User: Which surface of the bleomycin resistance protein from Azospirillaceae does this 90-residue minibinder cover?

Target: MAVRMEQVAPVLPVRDLQAALAHYRRLGFEASAYDDTAADPDYGFLSWGGVSLHLARVPDLDPASSVSACYLYVSDADALHAAWLAAGAGGRLTAPADTPYGLREFAHIDPDGNLLRLGAPLPPDGP

Starting binder: SKLEKLRKLTEAYIEQIKEFVKEENNKQAYFYAGMAADIMIKELDNVDDLDAIIELFEYFAEQLNEIFDSEEGKEFIKTLKDTFEEAVNQ

This is the structural model for those sequences.
């Protein structure tokens, strides 16, 4: 019988799990801790539609040493960027720009140094 | 140092971008250039020497200018420069 892979969830290391859960909730993710009865949980789950990410607590993380990155394909980069800018969460956002690989794209760097790149298919460039 | 590691990483991206262009895989070359540029934006908050990151990005853009000789490539280099300059002013 053929083995199937079912889905993937990138794991983002964060220094403070509760702060990171709050950050991603402000961005619009559903966010919960594993074992939410613990006083200091060390693992979390993010979801948005069919997209899942995990958070792992690494209190001594050096954001400057992070190589954590993932690419999120989204339906509308400008709408998402505007919503994230208005949310006023921490970290950095770059301005959306068209790319020669067919995506309109921006980036978010969260406070723990995780790089998220977000791209949507370019709209048809008719006359 | 963190800056020295970033310089080495940037050189590694430049070499991989050159390989994609030799293979005529320009879309992957562009995608990798965008990734390297976003990494340098990320590092704006992580190093003490802002001028060194700016110089590294300018070096990177100059290398891309030698690698990409099409109008599409030149336009993308300008996009990367504009995005980086906006990030510096954030």
């Amino acid at each position: 019988m053929a083995v199937r892979m079912e889905q993937v969830a990138p794991v983002l290391p964060v220094r403070d799990l509760q702060a990171a859960l709050a950050h991603y909730r402000r961005l619009g993710f559903e966010a919960s801790a594993y074992d939410d009865t613990a006083a200091d949980p060390d693992y979390g789950f993010l979801s948005w539609g069919g997209v899942s990410l995990h958070l792992a607590r690494v209190p001594d993380l050096d954001p400057a040493s992070s190589v954590s990155a993932c690419y999120l394909y989204v339906s509308d980069a400008d709408a998402l960027h505007a919503a994230w800018l208005a949310a006023g969460a921490g970290g950095r956002l770059t301005a959306p720009a068209d790319t020669p690989y067919g995506l309109r794209e921006f980036a978010h760097i969260d406070p723990d140094g995780n790089l998220l790149r977000l791209g949507a298919p370019l709209p048809p460039d008719g006359p | 140092s963190k800056l020295e590691k970033l310089r080495k990483l940037t050189e590694a991206y430049i070499e991989q971008i050159k390989e994609f262009v030799k293979e005529e895989n320009n879309k992957q070359a562009y995608f990798y250039a965008g990734m390297a540029a976003d990494i340098m934006i990320k590092e704006l908050d992580n190093v003490d020497d802002l001028d060194a990151i700016i110089e590294l990005f300018e070096y990177f853009a100059e290398q891309l200018n030698e690698i990409f000789d099409s109008e599409e490539g030149k336009e993308f280099i300008k996009t990367l420069k504009d995005t980086f300059e906006e990030a510096v002013n954030q």

Reply: It covers a patch of strands and the loops and short helix around them. Binder helix 2 stretches from target Tyr71 and Tyr101, across Arg117 and Leu115, to Pro63 and Ala64. Binder helix 4 follows the target from Pro100 to Arg92. All structures and binding effects here are predicted from modelled interfaces, not measured. Each trial mutates the baseline, the best binder so far.

User: The first trial changes glutamate 24 to glycine and isoleucine 39 to methionine. Glu24, in a loop, has no lasting target contact, and Ile39, in helix 2, grazes target Leu115. Is the pair beneficial, detrimental or neutral?

Reply: Beneficial, by prediction, and both mutations enter the baseline. Gly24 makes no lasting contact either, while Met39 rests against target Val67 and Leu115. The longer side chain may fit better, or glycine may suit the loop, but the effects cannot be separated.

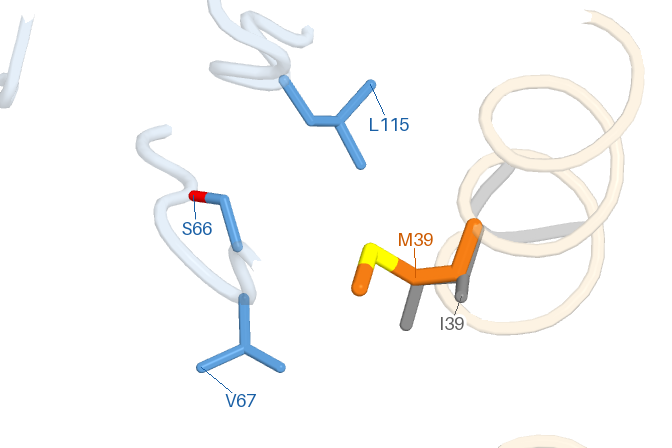
Isoleucine 39 to methionine, with the old side chain gray, the new one orange, and target Ser66, Val67 and Leu115 blue. Dashes in these pictures mark polar contacts in a single prediction; some don't hold up in repeat predictions, and the text doesn't count them.

User: Binder Asn46, in helix 2, touches target Ala64. With asparagine 46 to tyrosine, is predicted binding increased, decreased or unchanged?

Reply: Increased, so Tyr46 is kept. It lies against target Pro63, Ala64 and Gly113 and hydrogen-bonds to the backbone of Pro111 and Gly113. A broad ring probably covers these small residues better than asparagine can.

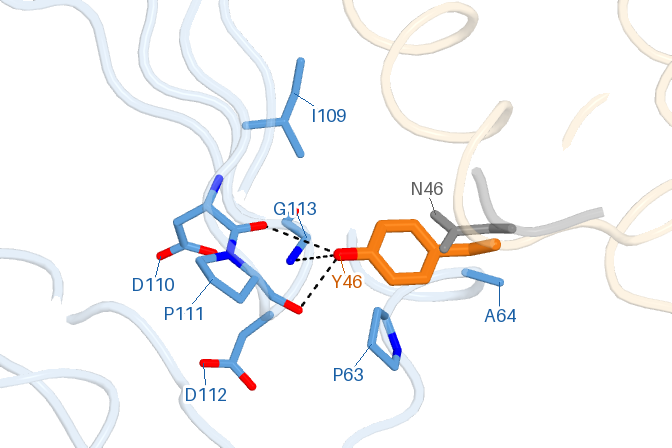
Asparagine 46 to tyrosine, beside target Pro63, Ala64, Pro111 and Gly113.

User: Binder Leu44, in helix 2, leans on target Arg92. Is leucine 44 to proline tolerated without loss of predicted affinity?

Reply: No, predicted affinity falls sharply, and leucine stays. Pro44 still meets Arg92, but binder Lys42 and Tyr46 lose hydrogen bonds to target Pro63 and Gly113, respectively. Proline lacks the backbone hydrogen that a helix relies on and probably distorts this one.

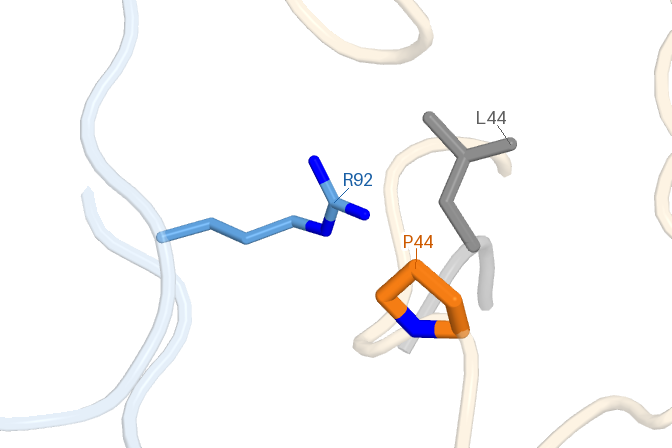
Leucine 44 to proline near target Arg92, with the old binder laid onto the new pose.

User: Take tyrosine 46 to arginine, replacing the ring that covers target Pro63, Ala64 and Gly113. Would swapping the baseline for this variant improve our hit?

Reply: No, a large setback is predicted. Arg46 keeps Pro63 and Ala64 and bonds to the backbone of target Asp110, but gives up Pro111 and Gly113. A flexible, charged chain seems a poor substitute for the ring.

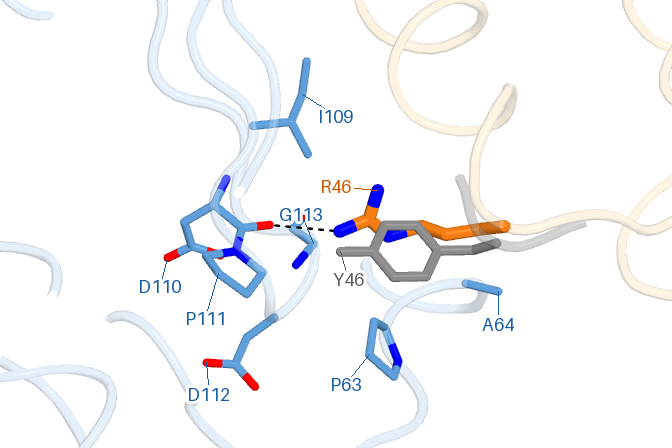
Tyrosine 46 to arginine, beside target Pro63, Ala64, Asp110 and Gly113.

User: Binder Phe31, in helix 2, contacts target Tyr71 and Tyr101, and the terminal Gln90 hydrogen-bonds to target Arg92 and Leu93. Is phenylalanine 31 to tryptophan with glutamine 90 to methionine an improvement?

Reply: No, it is predicted to be on par, so the baseline stands. Trp31 holds both tyrosines and adds target Leu103, while Met90 loses the hydrogen bonds. A gain may offset a loss, or neither may matter much.

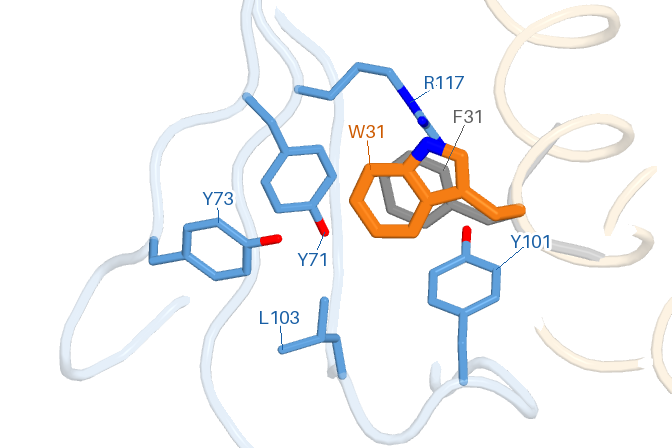
Phenylalanine 31 to tryptophan, among target Tyr71, Tyr101 and Leu103.

User: Binder Met35, in helix 2, lies against target Arg117. Which label fits methionine 35 to glutamate: beneficial, detrimental or neutral?

Reply: Strongly detrimental in the prediction for this baseline, so it is not adopted here. The variant cannot be placed reliably on the target, leaving no contacts to explain why.

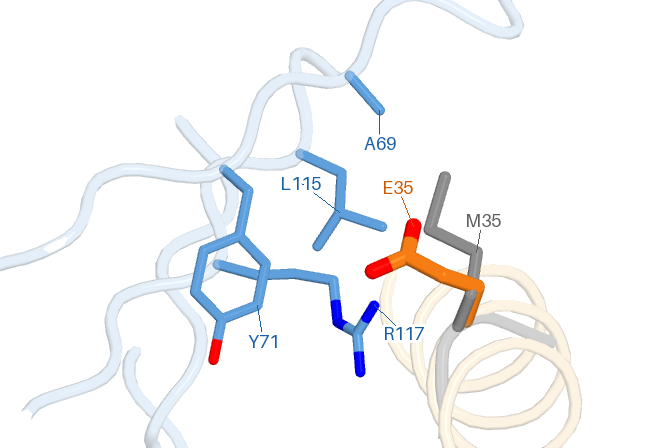
Methionine 35 to glutamate near target Leu115 and Arg117, with the variant laid onto the earlier pose.

User: Consider phenylalanine 31 to leucine with glutamate 43 to glutamine, both in helix 2. Phe31 meets target Tyr71 and Tyr101, and Glu43 touches target Ala64. Does binding increase, decrease or stay unchanged?

Reply: Predicted binding decreases, and the pair is dropped. Leu31 keeps only Tyr101, while Gln43 hydrogen-bonds to the Ala64 backbone. Losing aromatic contact with Tyr71 is a plausible cause, though this trial does not isolate it.

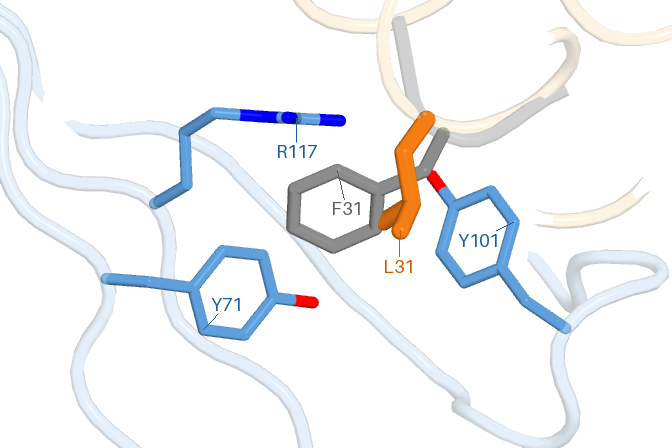
Phenylalanine 31 to leucine, beside target Tyr71, Tyr101 and Arg117.

User: Binder Lys2, in helix 1, forms a salt bridge with target Asp62. Binder Asp38, in helix 2, forms one with target Arg117. Are lysine 2 to glutamate and aspartate 38 to arginine tolerated together?

Reply: No, much of the predicted affinity is lost, and neither is kept. No dependable binding arrangement emerges. Each reversal would put like charges together, so repulsion may be responsible at either site or both.

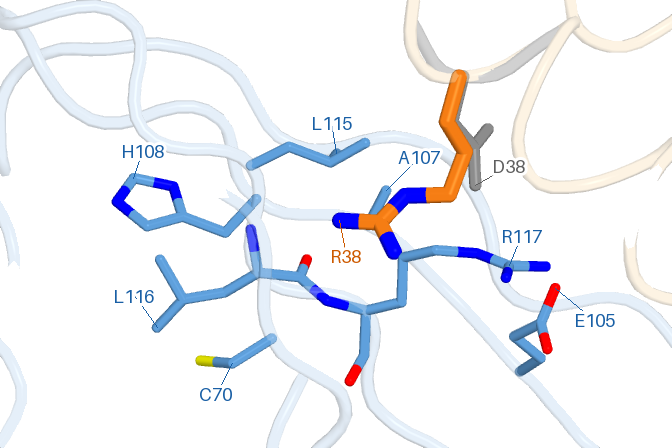
Aspartate 38 to arginine near target Glu105, Leu115 and Arg117, with the variant laid onto the earlier pose.

User: Binder Asp38 also touches target Ala107 and Leu115 and sits near the negative Glu105. Would switching aspartate 38 to asparagine improve our hit?

Reply: No, it is a lateral change in the prediction, so aspartate stays. Asn38 retains only Leu115, and binder Phe31 picks up target Arg117. Removing the charge may trade the salt bridge for relief from Glu105 repulsion.

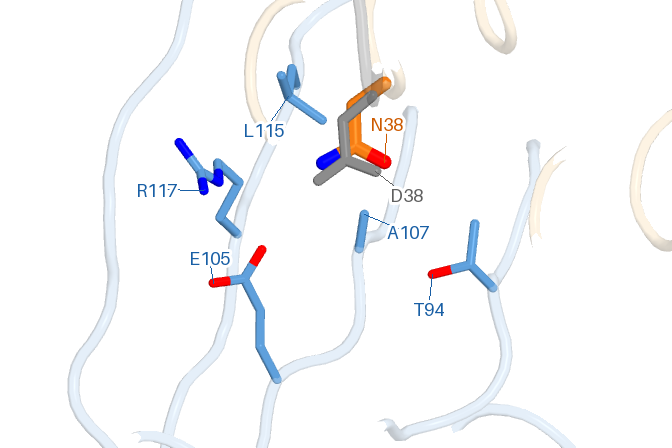
Aspartate 38 to asparagine, beside target Glu105, Ala107, Leu115 and Arg117.

User: Binder Lys5, in helix 1, brushes target Ser65, and binder Met39 rests on target Val67 and Leu115. Does lysine 5 to glutamate with methionine 39 to glutamine improve on the baseline?

Reply: No, modelled binding is about level, and the baseline holds. Glu5 has no stable contact, Gln39 only skims target Ser66 and Leu115, and binder Tyr46 loses its hydrogen bonds. This suggests that neither those bonds nor the methionine packing is essential.

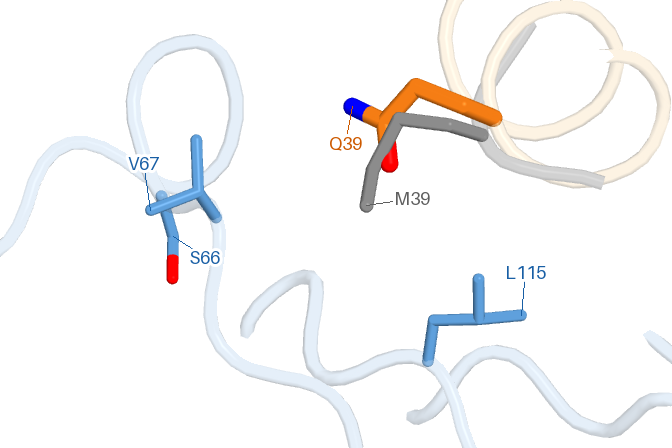
Methionine 39 to glutamine, near target Ser66, Val67 and Leu115.

User: What about phenylalanine 31 to valine alone, replacing the ring against target Tyr71 and Tyr101: beneficial, detrimental or neutral?

Reply: Detrimental, as computed, so phenylalanine remains. Val31 touches Tyr101 but misses Tyr71, just as leucine does. Since tryptophan keeps both, the position appears to favor an aromatic side chain large enough to span them.

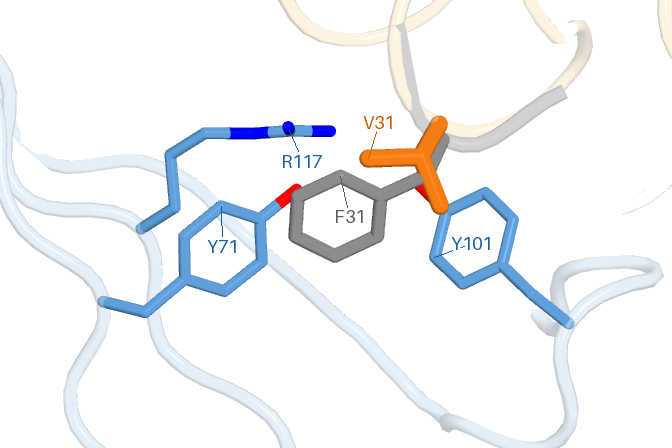
Phenylalanine 31 to valine, beside target Tyr71, Tyr101 and Arg117.

User: Binder Met35 contacts target Arg117, and binder Tyr46 covers target Pro63, Ala64 and Gly113. How would you classify binding after methionine 35 to leucine with tyrosine 46 to lysine?

Reply: Greatly decreased in the prediction, so both are discarded. Leu35 still meets Arg117, but Lys46 loses Gly113 and the hydrogen bonds to the target backbone. The resemblance to Arg46 points to the missing ring, although Leu35 may contribute.

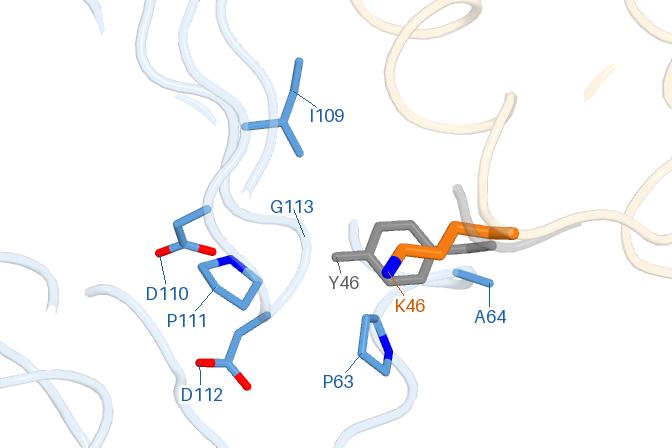
Tyrosine 46 to lysine, beside target Pro63, Ala64, Pro111 and Gly113.

User: Binder Lys2 pairs with target Asp62 and touches Ala64, while binder Glu86, in helix 4, grazes target Ala95. Is lysine 2 to arginine with glutamate 86 to aspartate tolerated?

Reply: No, predicted affinity drops, and the baseline is unchanged. Arg2 keeps the same partners, and Asp86 has no persistent contact. Binder Tyr46 loses its hydrogen bonds, but that also happens without penalty in the Gln39 variant, so the contacts do not clearly explain this result.

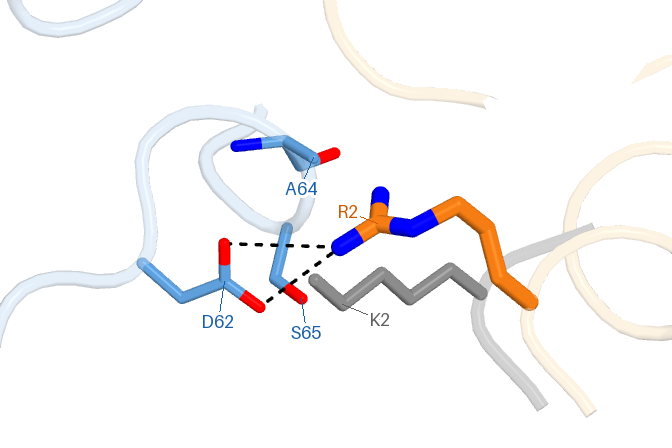
Lysine 2 to arginine, near target Asp62, Ala64 and Ser65.

User: Binder Ala87, in helix 4, hydrogen-bonds through its backbone to target Arg92. Would adopting alanine 87 to glutamine improve our hit?

Reply: Yes, an improvement is predicted, and it becomes the baseline. Gln87 keeps that bond, adds hydrogen bonds to target Arg92 and the Leu93 backbone, and lies against Thr94. Binder Gln90 gives up its bonds to the same partners. A glutamine within the helix may hold them more steadily than one at the chain's end.

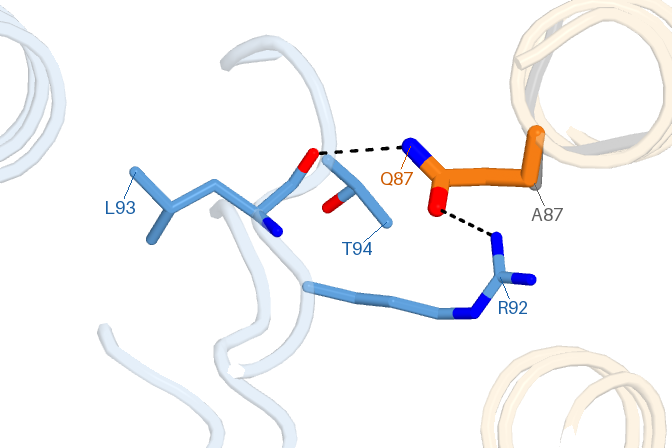
Alanine 87 to glutamine, beside target Arg92, Leu93 and Thr94.

User: In binder helix 4, Phe76 covers target Thr99, Pro100 and Tyr101, and Thr79 just reaches target Ala97. Is phenylalanine 76 to glycine with threonine 79 to glutamate an improvement?

Reply: No, it is predicted to be a large step backward, and neither is retained. Gly76 scarcely reaches Pro100, and Glu79 only brushes target Ala97 and Asp98. Glycine removes a broad hydrophobic surface and may loosen the helix, though Glu79 could share the blame.

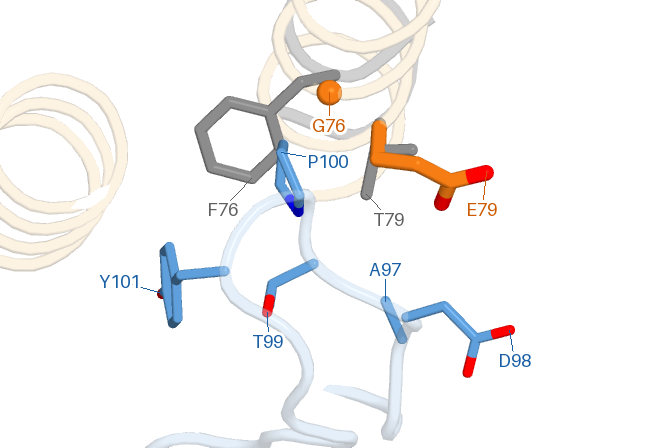
Phenylalanine 76 to glycine and threonine 79 to glutamate, along target Ala97 through Tyr101.

User: With binder Met35 on target Arg117 and binder Glu43 on target Ala64, is methionine 35 to glutamate plus glutamate 43 to glutamine beneficial, detrimental or neutral?

Reply: Beneficial, by prediction, and both join the baseline. Glu35 lies along Arg117 and forms a salt bridge with it, Gln43 hydrogen-bonds to the Ala64 backbone, and binder Lys42 gains a bond to target Gly113.

Both mutations appear in earlier losing variants, so context seems to matter. Gln43 offsets the added negative charge, and Gln87 may steady an arrangement in which the salt bridge can form. Neither new mutation can be credited alone.

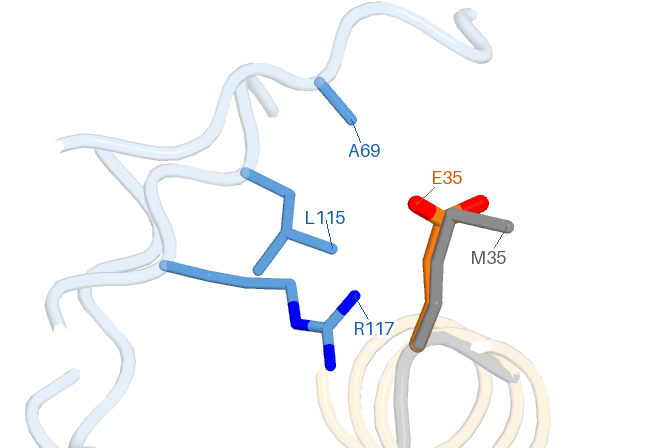
Methionine 35 to glutamate, beside target Ala69, Leu115 and Arg117.

User: Binder Ile41, in helix 2, touches target Ile109, and binder Gln87 engages target Arg92, Leu93 and Thr94. With isoleucine 41 to asparagine and glutamine 87 to leucine, is binding increased, decreased or unchanged?

Reply: Predicted binding is decreased, so the baseline stays. Asn41 makes only glancing contacts, and Leu87 rests on Arg92 without hydrogen bonds. Placing a polar group at a hydrophobic contact and a hydrophobic group at a polar one could each be costly.

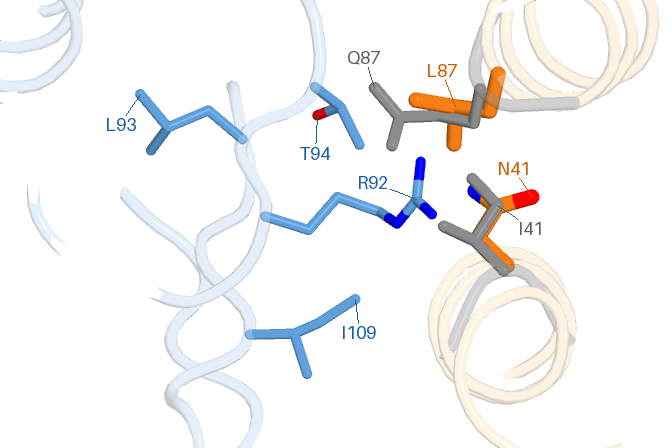
Isoleucine 41 to asparagine and glutamine 87 to leucine, near target Arg92, Leu93, Thr94 and Ile109.

User: Which design is best overall?

Reply: The one carrying Gly24, Glu35, Met39, Gln43, Tyr46 and Gln87. It is predicted to bind far better than the start, and its interface is modelled with confidence.

Best binder: SKLEKLRKLTEAYIEQIKEFVKEGNNKQAYFYAGEAADMMIKQLDYVDDLDAIIELFEYFAEQLNEIFDSEEGKEFIKTLKDTFEEQVNQ

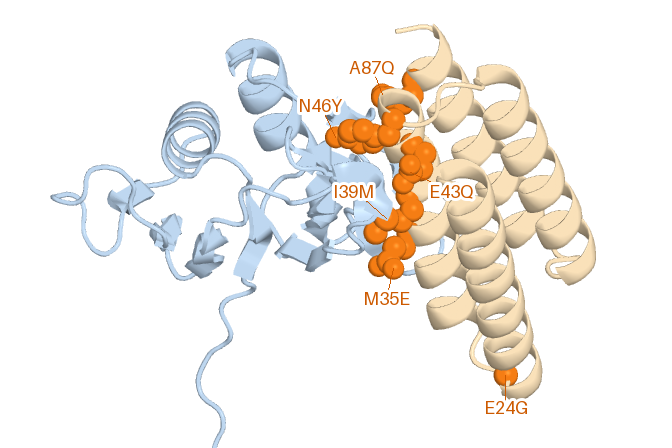
The final complex, with the target pale blue, the binder pale orange, and side chains that differ from the start as orange spheres.

User: What does this target want from a binder?

Reply: The predictions favor aromatic side chains toward both ends of binder helix 2: position 31 spanning target Tyr71 and Tyr101, and tyrosine at 46 over target Pro63 and Ala64. The Tyr46 hydrogen bonds are absent from the final model, so its packing probably matters more. On binder helix 4, they favor glutamine at 87, bonding to target Arg92 and Leu93.

Paired mutations give less direct support for a large hydrophobic residue at binder position 76 against target Pro100, and a hydrophobic one at 41 against target Ile109. Binder Glu35, facing target Arg117, is favored only in the design that also has Gln43 and Gln87. Binder Lys42 and Asp45 keep polar contacts with the target backbone and Arg92, respectively, but are untested. Positions 38 and 39 appear to accept neutral amides.

The predictions disfavor proline within helix 2, smaller aliphatic residues at 31, positive side chains at 46, glycine at 76 combined with glutamate at 79, and reversing the charges at 2 and 38 together.